Client: An exposed tyrosine lies among arginines and lysines at this site on an XRE family transcriptional regulator from Eubacteriales.

The target sequence is: MELRNPIEKQPDDPEKKGNNGMTEKVSTQELWGKLFKANAVEDYLDAAGDCQLPEFTEYIKALCSEKGENAENVIRRGNIESSYGHRLFKGTRKPSRDTVLKLAFGLEMDSDGAQQLLKVARVTALHPRVKRDAVIAYCLYHHKSFTEVQQLLYDNNLPTIGEKT

The starting nanobody is: QVQLQESGGGLVQAGGSLRLSCTTSGLISSIDDISWFRQAPGEEREFVGAIMLKGDITDYADSVKGRFTISRDNAKNTFYLQMNSLKTEDTAVYYCAAIIPRDEGDEDDIKYWGQGTQVTVSS

Computed backbone of the complex, before any changes:
């Protein structure tokens, strides 16, 4: 069978690296260990100040600032309605999970960045055991655009991102 | 159920100033914000700025930040767009809109539109 195994080298394009979000200082697994070894929850809380998840609005603004990216470009690339998108960046609206996914594409994140964004938004992570999530995570990993993920979802009879109900 | 009327448009030279008004009437208790949009010929309608009625928090598109200011006069149910340092690229029909959220997280808000007012900036 098969066998031509193509030697594929991904193009090494420094302008194409995905946005993986902001690096966490301590792993979640380490935090679980610290939490359950604590003699009282207050001891964990006193020590945990620099391990807290940031507020969502401040996080997305920091990502834009760090990358020199303006919010209007992120809103446009993610296919987010402009007045609603501006309110997200002002912190006057809470996004749905699908809106967070649009932001991940607008921010040009890879799958790790998108998972961090979902965590900061306090919505469900992408899971490869869910077909829709697998398509989305695949697209993020391979640096696909929002238009491309929508087409792949549609072609596979899966709900597109932002589809009502 | 909400009616809006813009006024104050006109012809102005580049570098000049103009103030638009948006008068609201009808059932205004459900309005989340008053937003300004503009549309140049052949272009999509674009966001200019908004005032969120809780706290009078304002926000602006990057293209108009520092030049445009939104304010309100509660006694008259009137909102203003003060446009300073106008550029020829600001030429458009300007609309105010009353924004009413649907469900939490639903980005398709209900919008009530005014009729629009023309702003023309000559060089």

Consultant: That is the target's Tyr84, and the binder's acidic CDR3 loop reaches toward it and the target's Arg93, Lys102 and Lys164. All structures and binding outcomes here are computed, with no experiment behind them.

Client: What does D59T do in CDR2?

Consultant: It is predicted to be severely damaging. The binder's Asp59 hydrogen-bonds to target His86 and forms a salt bridge with Lys90, whereas threonine leaves no reliably placed complex. Losing the negative charge is a plausible cause.

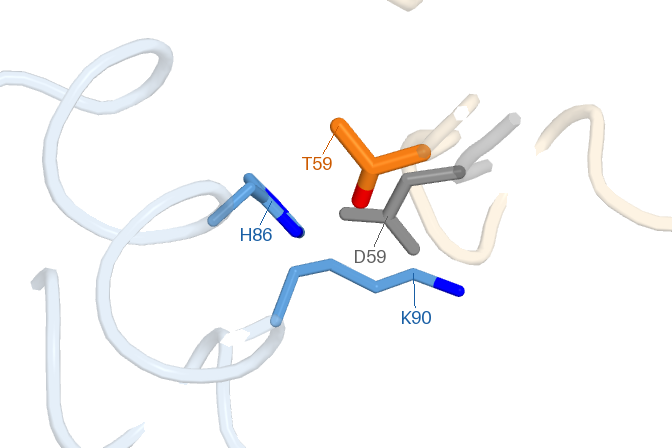
D59T beside target His86 and Lys90, with the old side chain gray, the new one orange and target residues blue. In every panel, a dashed line is a polar contact in that particular model; a bond that most other predictions lack is treated as absent in the text.

Client: And D103G in CDR3?

Consultant: This variant is predicted to bind more tightly and becomes the working design. Neither residue steadily touches the target, and binder Asp59 loses its hydrogen bond to target His86, so the contacts don't explain the gain.

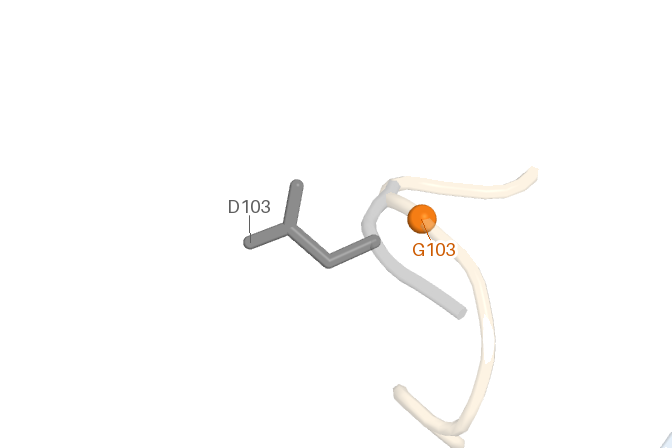
D103G, with no target residue close enough to draw.

Client: What about D59E/E107L?

Consultant: Binding is far less likely, by the model, which finds no dependable arrangement. Beforehand, binder Asp59 rests against target Lys90, while binder Glu107 touches target Tyr84 and pairs with Lys102. Either mutation could be responsible.

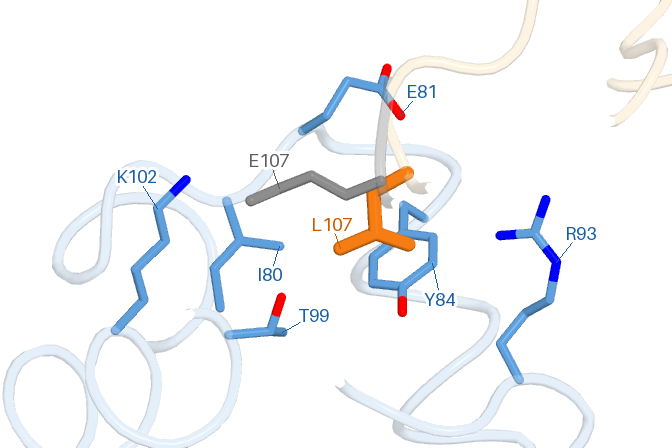
E107L laid onto the earlier pose, near target Tyr84, Thr99 and Lys102.

Client: How does P101Q fare?

Consultant: It is predicted to be tolerated, without benefit, so proline stays. Glutamine keeps the contact with target Arg93 and adds a hydrogen bond. Salt bridges to target Lys102 and Lys164 disappear, perhaps cancelling that gain.

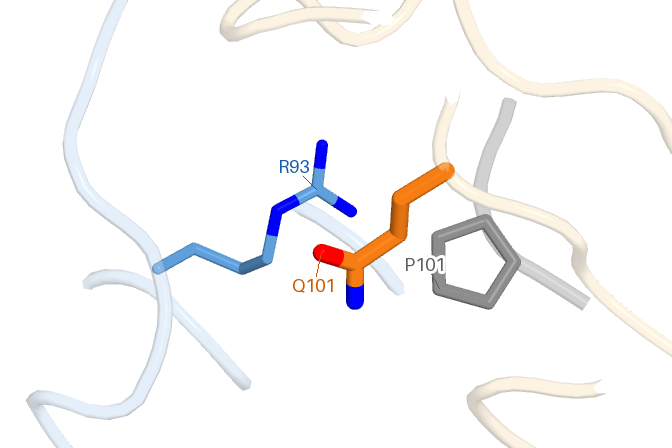
P101Q beside target Arg93.

Client: What happens with E104Q/D109N?

Consultant: Predicted affinity is much lower. Binder residue 104 goes from grazing target Lys94 to touching Ser96 and making a backbone hydrogen bond to Tyr84, but binder residue 109 loses its salt bridge to target Arg93. Removing acids near a basic surface may be costly, though neither mutation is isolated.

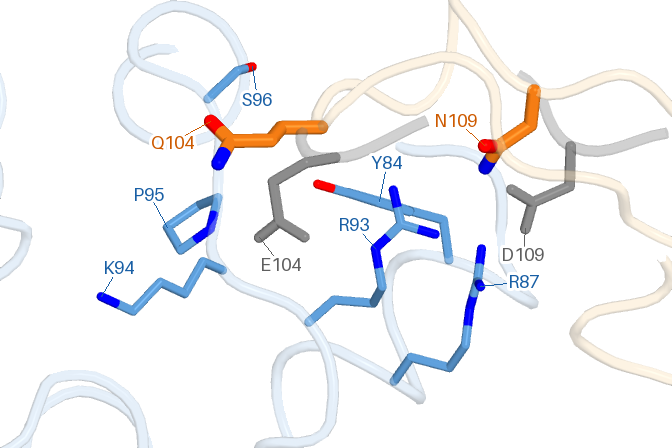
E104Q/D109N among target Tyr84, Arg93, Lys94 and Ser96.

Client: And E107I by itself?

Consultant: It is predicted to bind far more weakly. Glutamate lies against target Tyr84 and pairs with Lys102, while isoleucine finds no lasting partner. In this working design, that charge pair seems to anchor the loop.

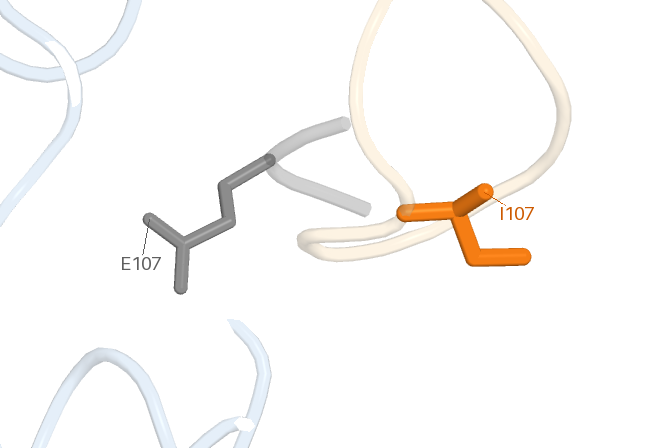
E107I with the old binder laid onto the new pose and no target residue close enough to draw.

Client: What does P101Y give?

Consultant: It is predicted to be advantageous and joins D103G in the working design. Tyrosine keeps proline's contact with target Arg93, and its ring may suit arginine's flat charged group. Binder Gly103 gains a backbone hydrogen bond to that arginine, and binder Ser35 bonds to target Ser83. Meanwhile, binder Glu107 leaves target Tyr84 and Lys102.

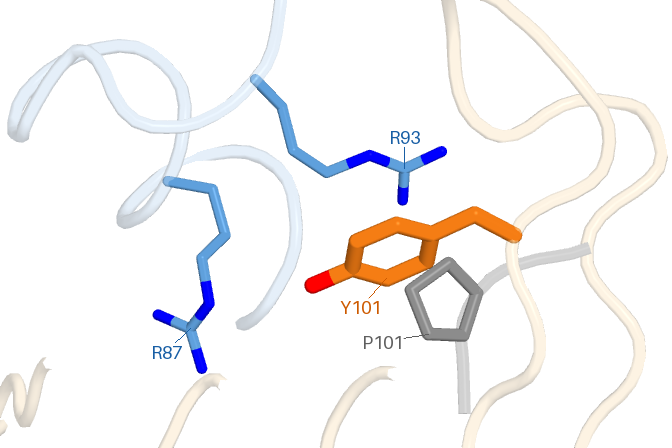
P101Y beside target Arg87 and Arg93.

Client: How about I100D/Y101P?

Consultant: The pair is predicted to be very damaging. Binder residue 100 has no stable target contact either way, proline only brushes target Arg93, and the binder shifts. Removing tyrosine undoes an earlier gain, but the aspartate may contribute too.

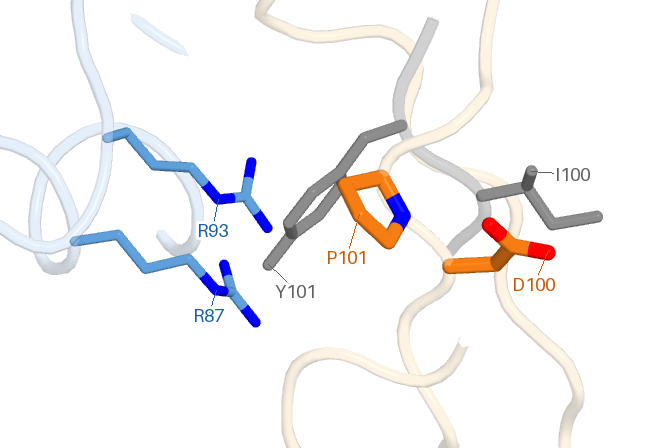
I100D/Y101P near target Arg87 and Arg93.

Client: What of I57V in CDR2?

Consultant: Predicted affinity is essentially unchanged, and isoleucine stays. It rests on target Thr92, whereas the shorter valine only skims Thr92 and Lys90, suggesting that this contact matters little.

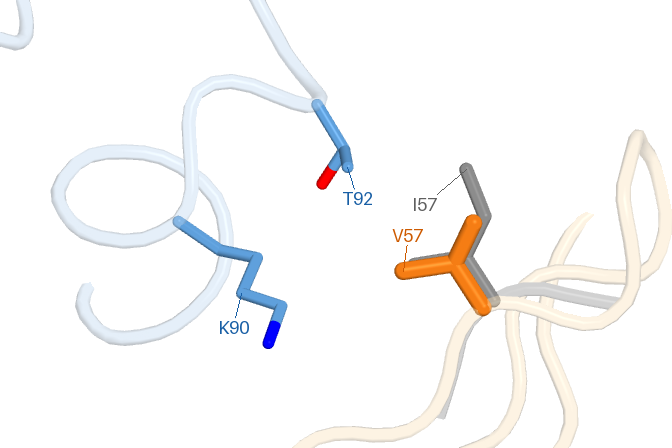
I57V beside target Lys90 and Thr92.

Client: And E107V?

Consultant: It is predicted to be tolerated, but isn't carried forward. Glutamate now hydrogen-bonds to target Ser96 and sits near the like-charged Asp98, while valine touches target Lys164 instead. With the Lys102 salt bridge already gone, there is probably less to lose than with E107I.

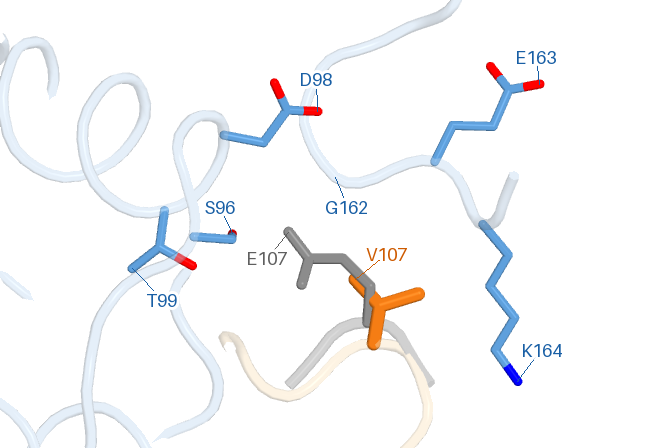
E107V near target Ser96, Asp98 and Lys164.

Client: What follows from D106V?

Consultant: This variant is much less likely to bind, by the model. Both residues touch target Tyr84, and valine even removes a negative charge near target Glu81. However, hydrogen bonds to target Ser83, Arg93 and Ser96 vanish elsewhere, so aspartate may support the loop's shape.

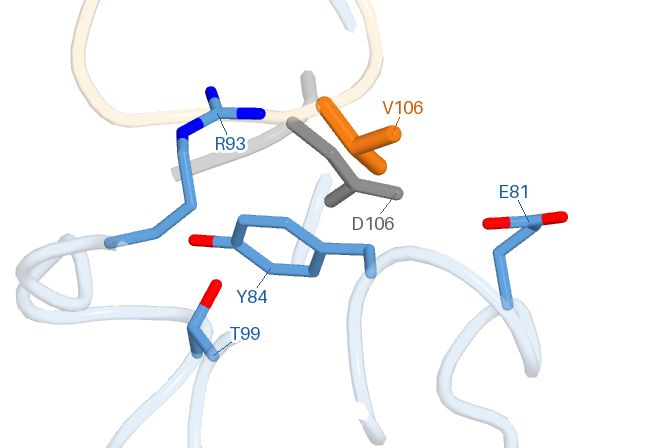
D106V among target Glu81, Tyr84, Arg93 and Thr99.

Client: What about D109V/K111N?

Consultant: Predicted affinity is higher, and both mutations enter the working design. Binder residue 109 trades its salt bridge with target Arg93 for close contact with Glu81 and Tyr84. Binder residue 111 switches from a salt bridge to a hydrogen bond with target Glu81. The binder also shifts, pairing its framework Glu44 with target Arg76. This variant alone can't divide the credit.

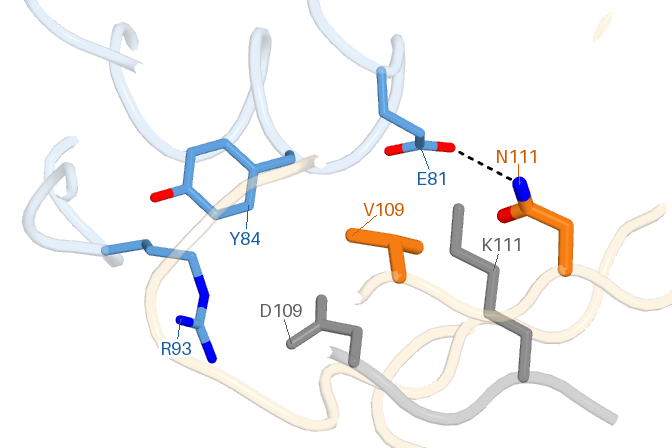
D109V/K111N beside target Glu81, Tyr84 and Arg93.

Client: How does M52Q do in CDR2?

Consultant: It is predicted to bind more weakly. Methionine lies against target Arg87 and Thr92. Glutamine keeps the former contact and hydrogen-bonds to the latter, but that bond may not repay the cost of pulling an amide out of water.

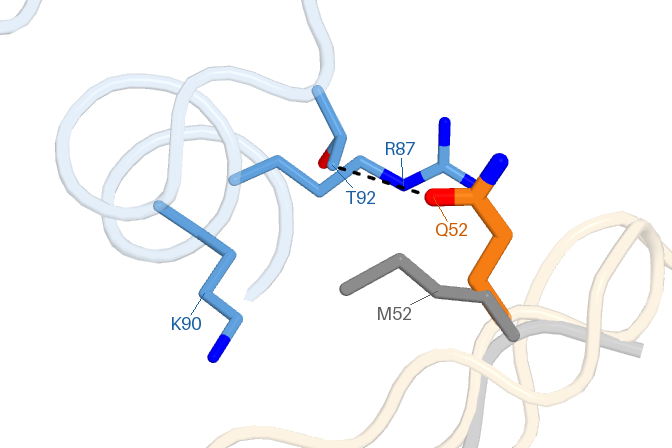
M52Q near target Arg87, Lys90 and Thr92.

Client: And D32Q/D59E?

Consultant: The model makes this pair less likely to bind. Binder residue 32 only grazes target Arg87 in either form, while binder Glu59 keeps aspartate's contact with target Lys90 and adds His86. These contacts don't explain the loss or single out either mutation.

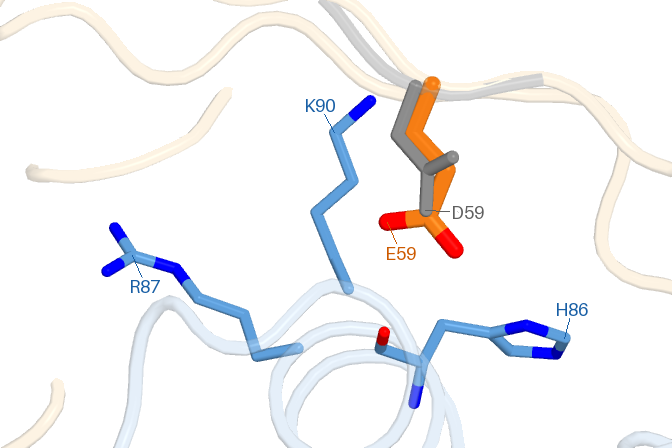
D59E beside target His86, Arg87 and Lys90.

Client: What does V109D do, with binder Asn111 left in place?

Consultant: It is predicted to be damaging, so valine stays. Aspartate regains the salt bridge to target Arg93 but gives up Glu81 and Tyr84, and the binder moves, separating its Glu44 from target Arg76. This isolates a benefit from valine, plausibly its nonpolar fit against the tyrosine.

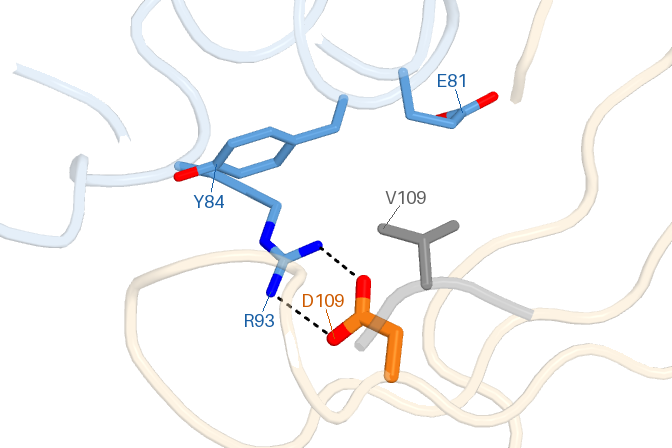
V109D among target Glu81, Tyr84 and Arg93.

Client: What about S35L?

Consultant: Predicted affinity drops sharply. Serine hydrogen-bonds to target Ser83, while leucine merely presses against it, and contacts with target Arg76, Ser82 and Arg87 are lost elsewhere. The spot appears to need something small and polar.

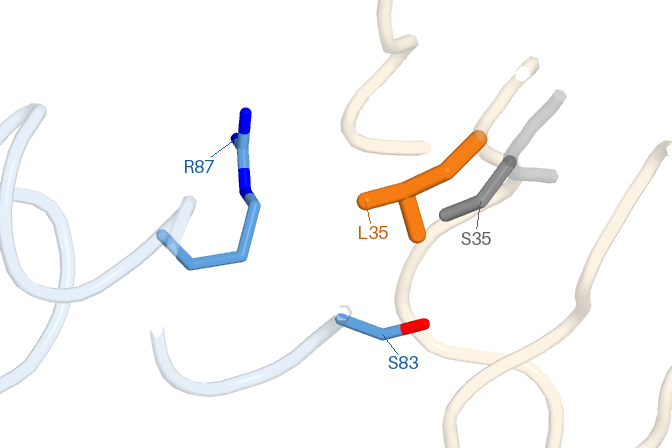
S35L beside target Ser83 and Arg87.

Client: And I99L?

Consultant: It is predicted to bind much more weakly. Both isomers touch target Ser83, but binder Tyr101 loses target Arg87 and binder Glu107 loses target Lys164. Isoleucine's branching near the backbone may help position CDR3.

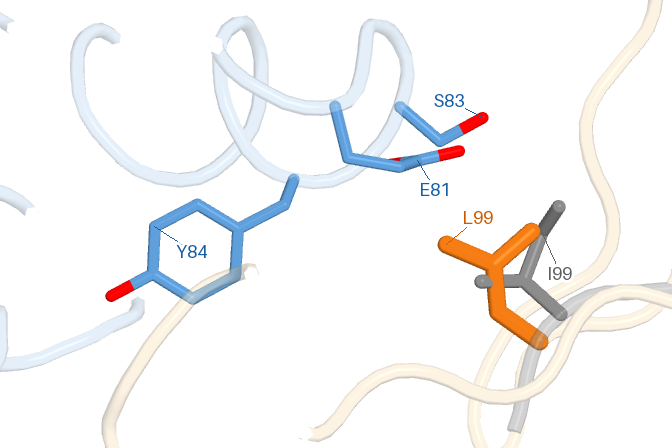
I99L near target Glu81, Ser83 and Tyr84.

Client: Which design is best overall?

Consultant: The one carrying P101Y/D103G/D109V/K111N, which has a confidently modelled interface and is predicted to bind far more tightly than the starting nanobody.

Its sequence is: QVQLQESGGGLVQAGGSLRLSCTTSGLISSIDDISWFRQAPGEEREFVGAIMLKGDITDYADSVKGRFTISRDNAKNTFYLQMNSLKTEDTAVYYCAAIIYRGEGDEDVINYWGQGTQVTVSS

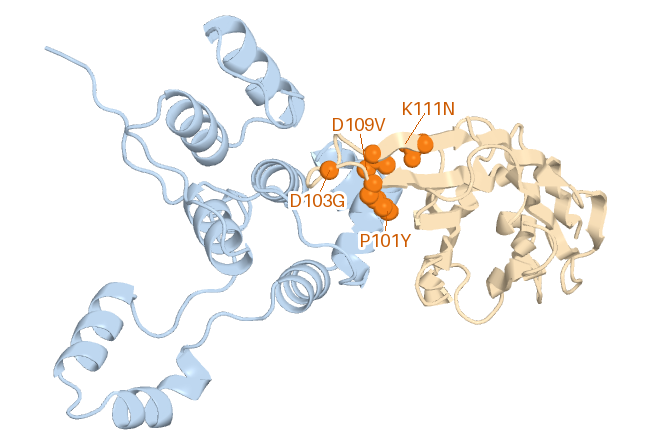
The whole final complex, with the target pale blue, the binder pale orange and side chains that differ from the start as orange spheres.

Client: So what does this target want from a binder?

Consultant: The predictions favor close packing around target Tyr84, from an aromatic residue at binder position 101, which also meets target Arg87 and Arg93, and a small nonpolar one at 109. They favor glycine at binder position 103, whose backbone bonds to target Arg93. Aspartate is preferred at binder position 59, beside target Lys90, and at 106, which in the final complex pairs with target Lys102 and hydrogen-bonds to Thr99.

They also favor keeping the binder's small polar Ser35 and branched Ile99 against target Ser83, and its Met52 against target Arg87 and Thr92. They disfavor leucine at binder positions 35 or 99, glutamine at 52, and removing acids indiscriminately. Whether an acid can go seems to depend on its current partners and on what its replacement can touch.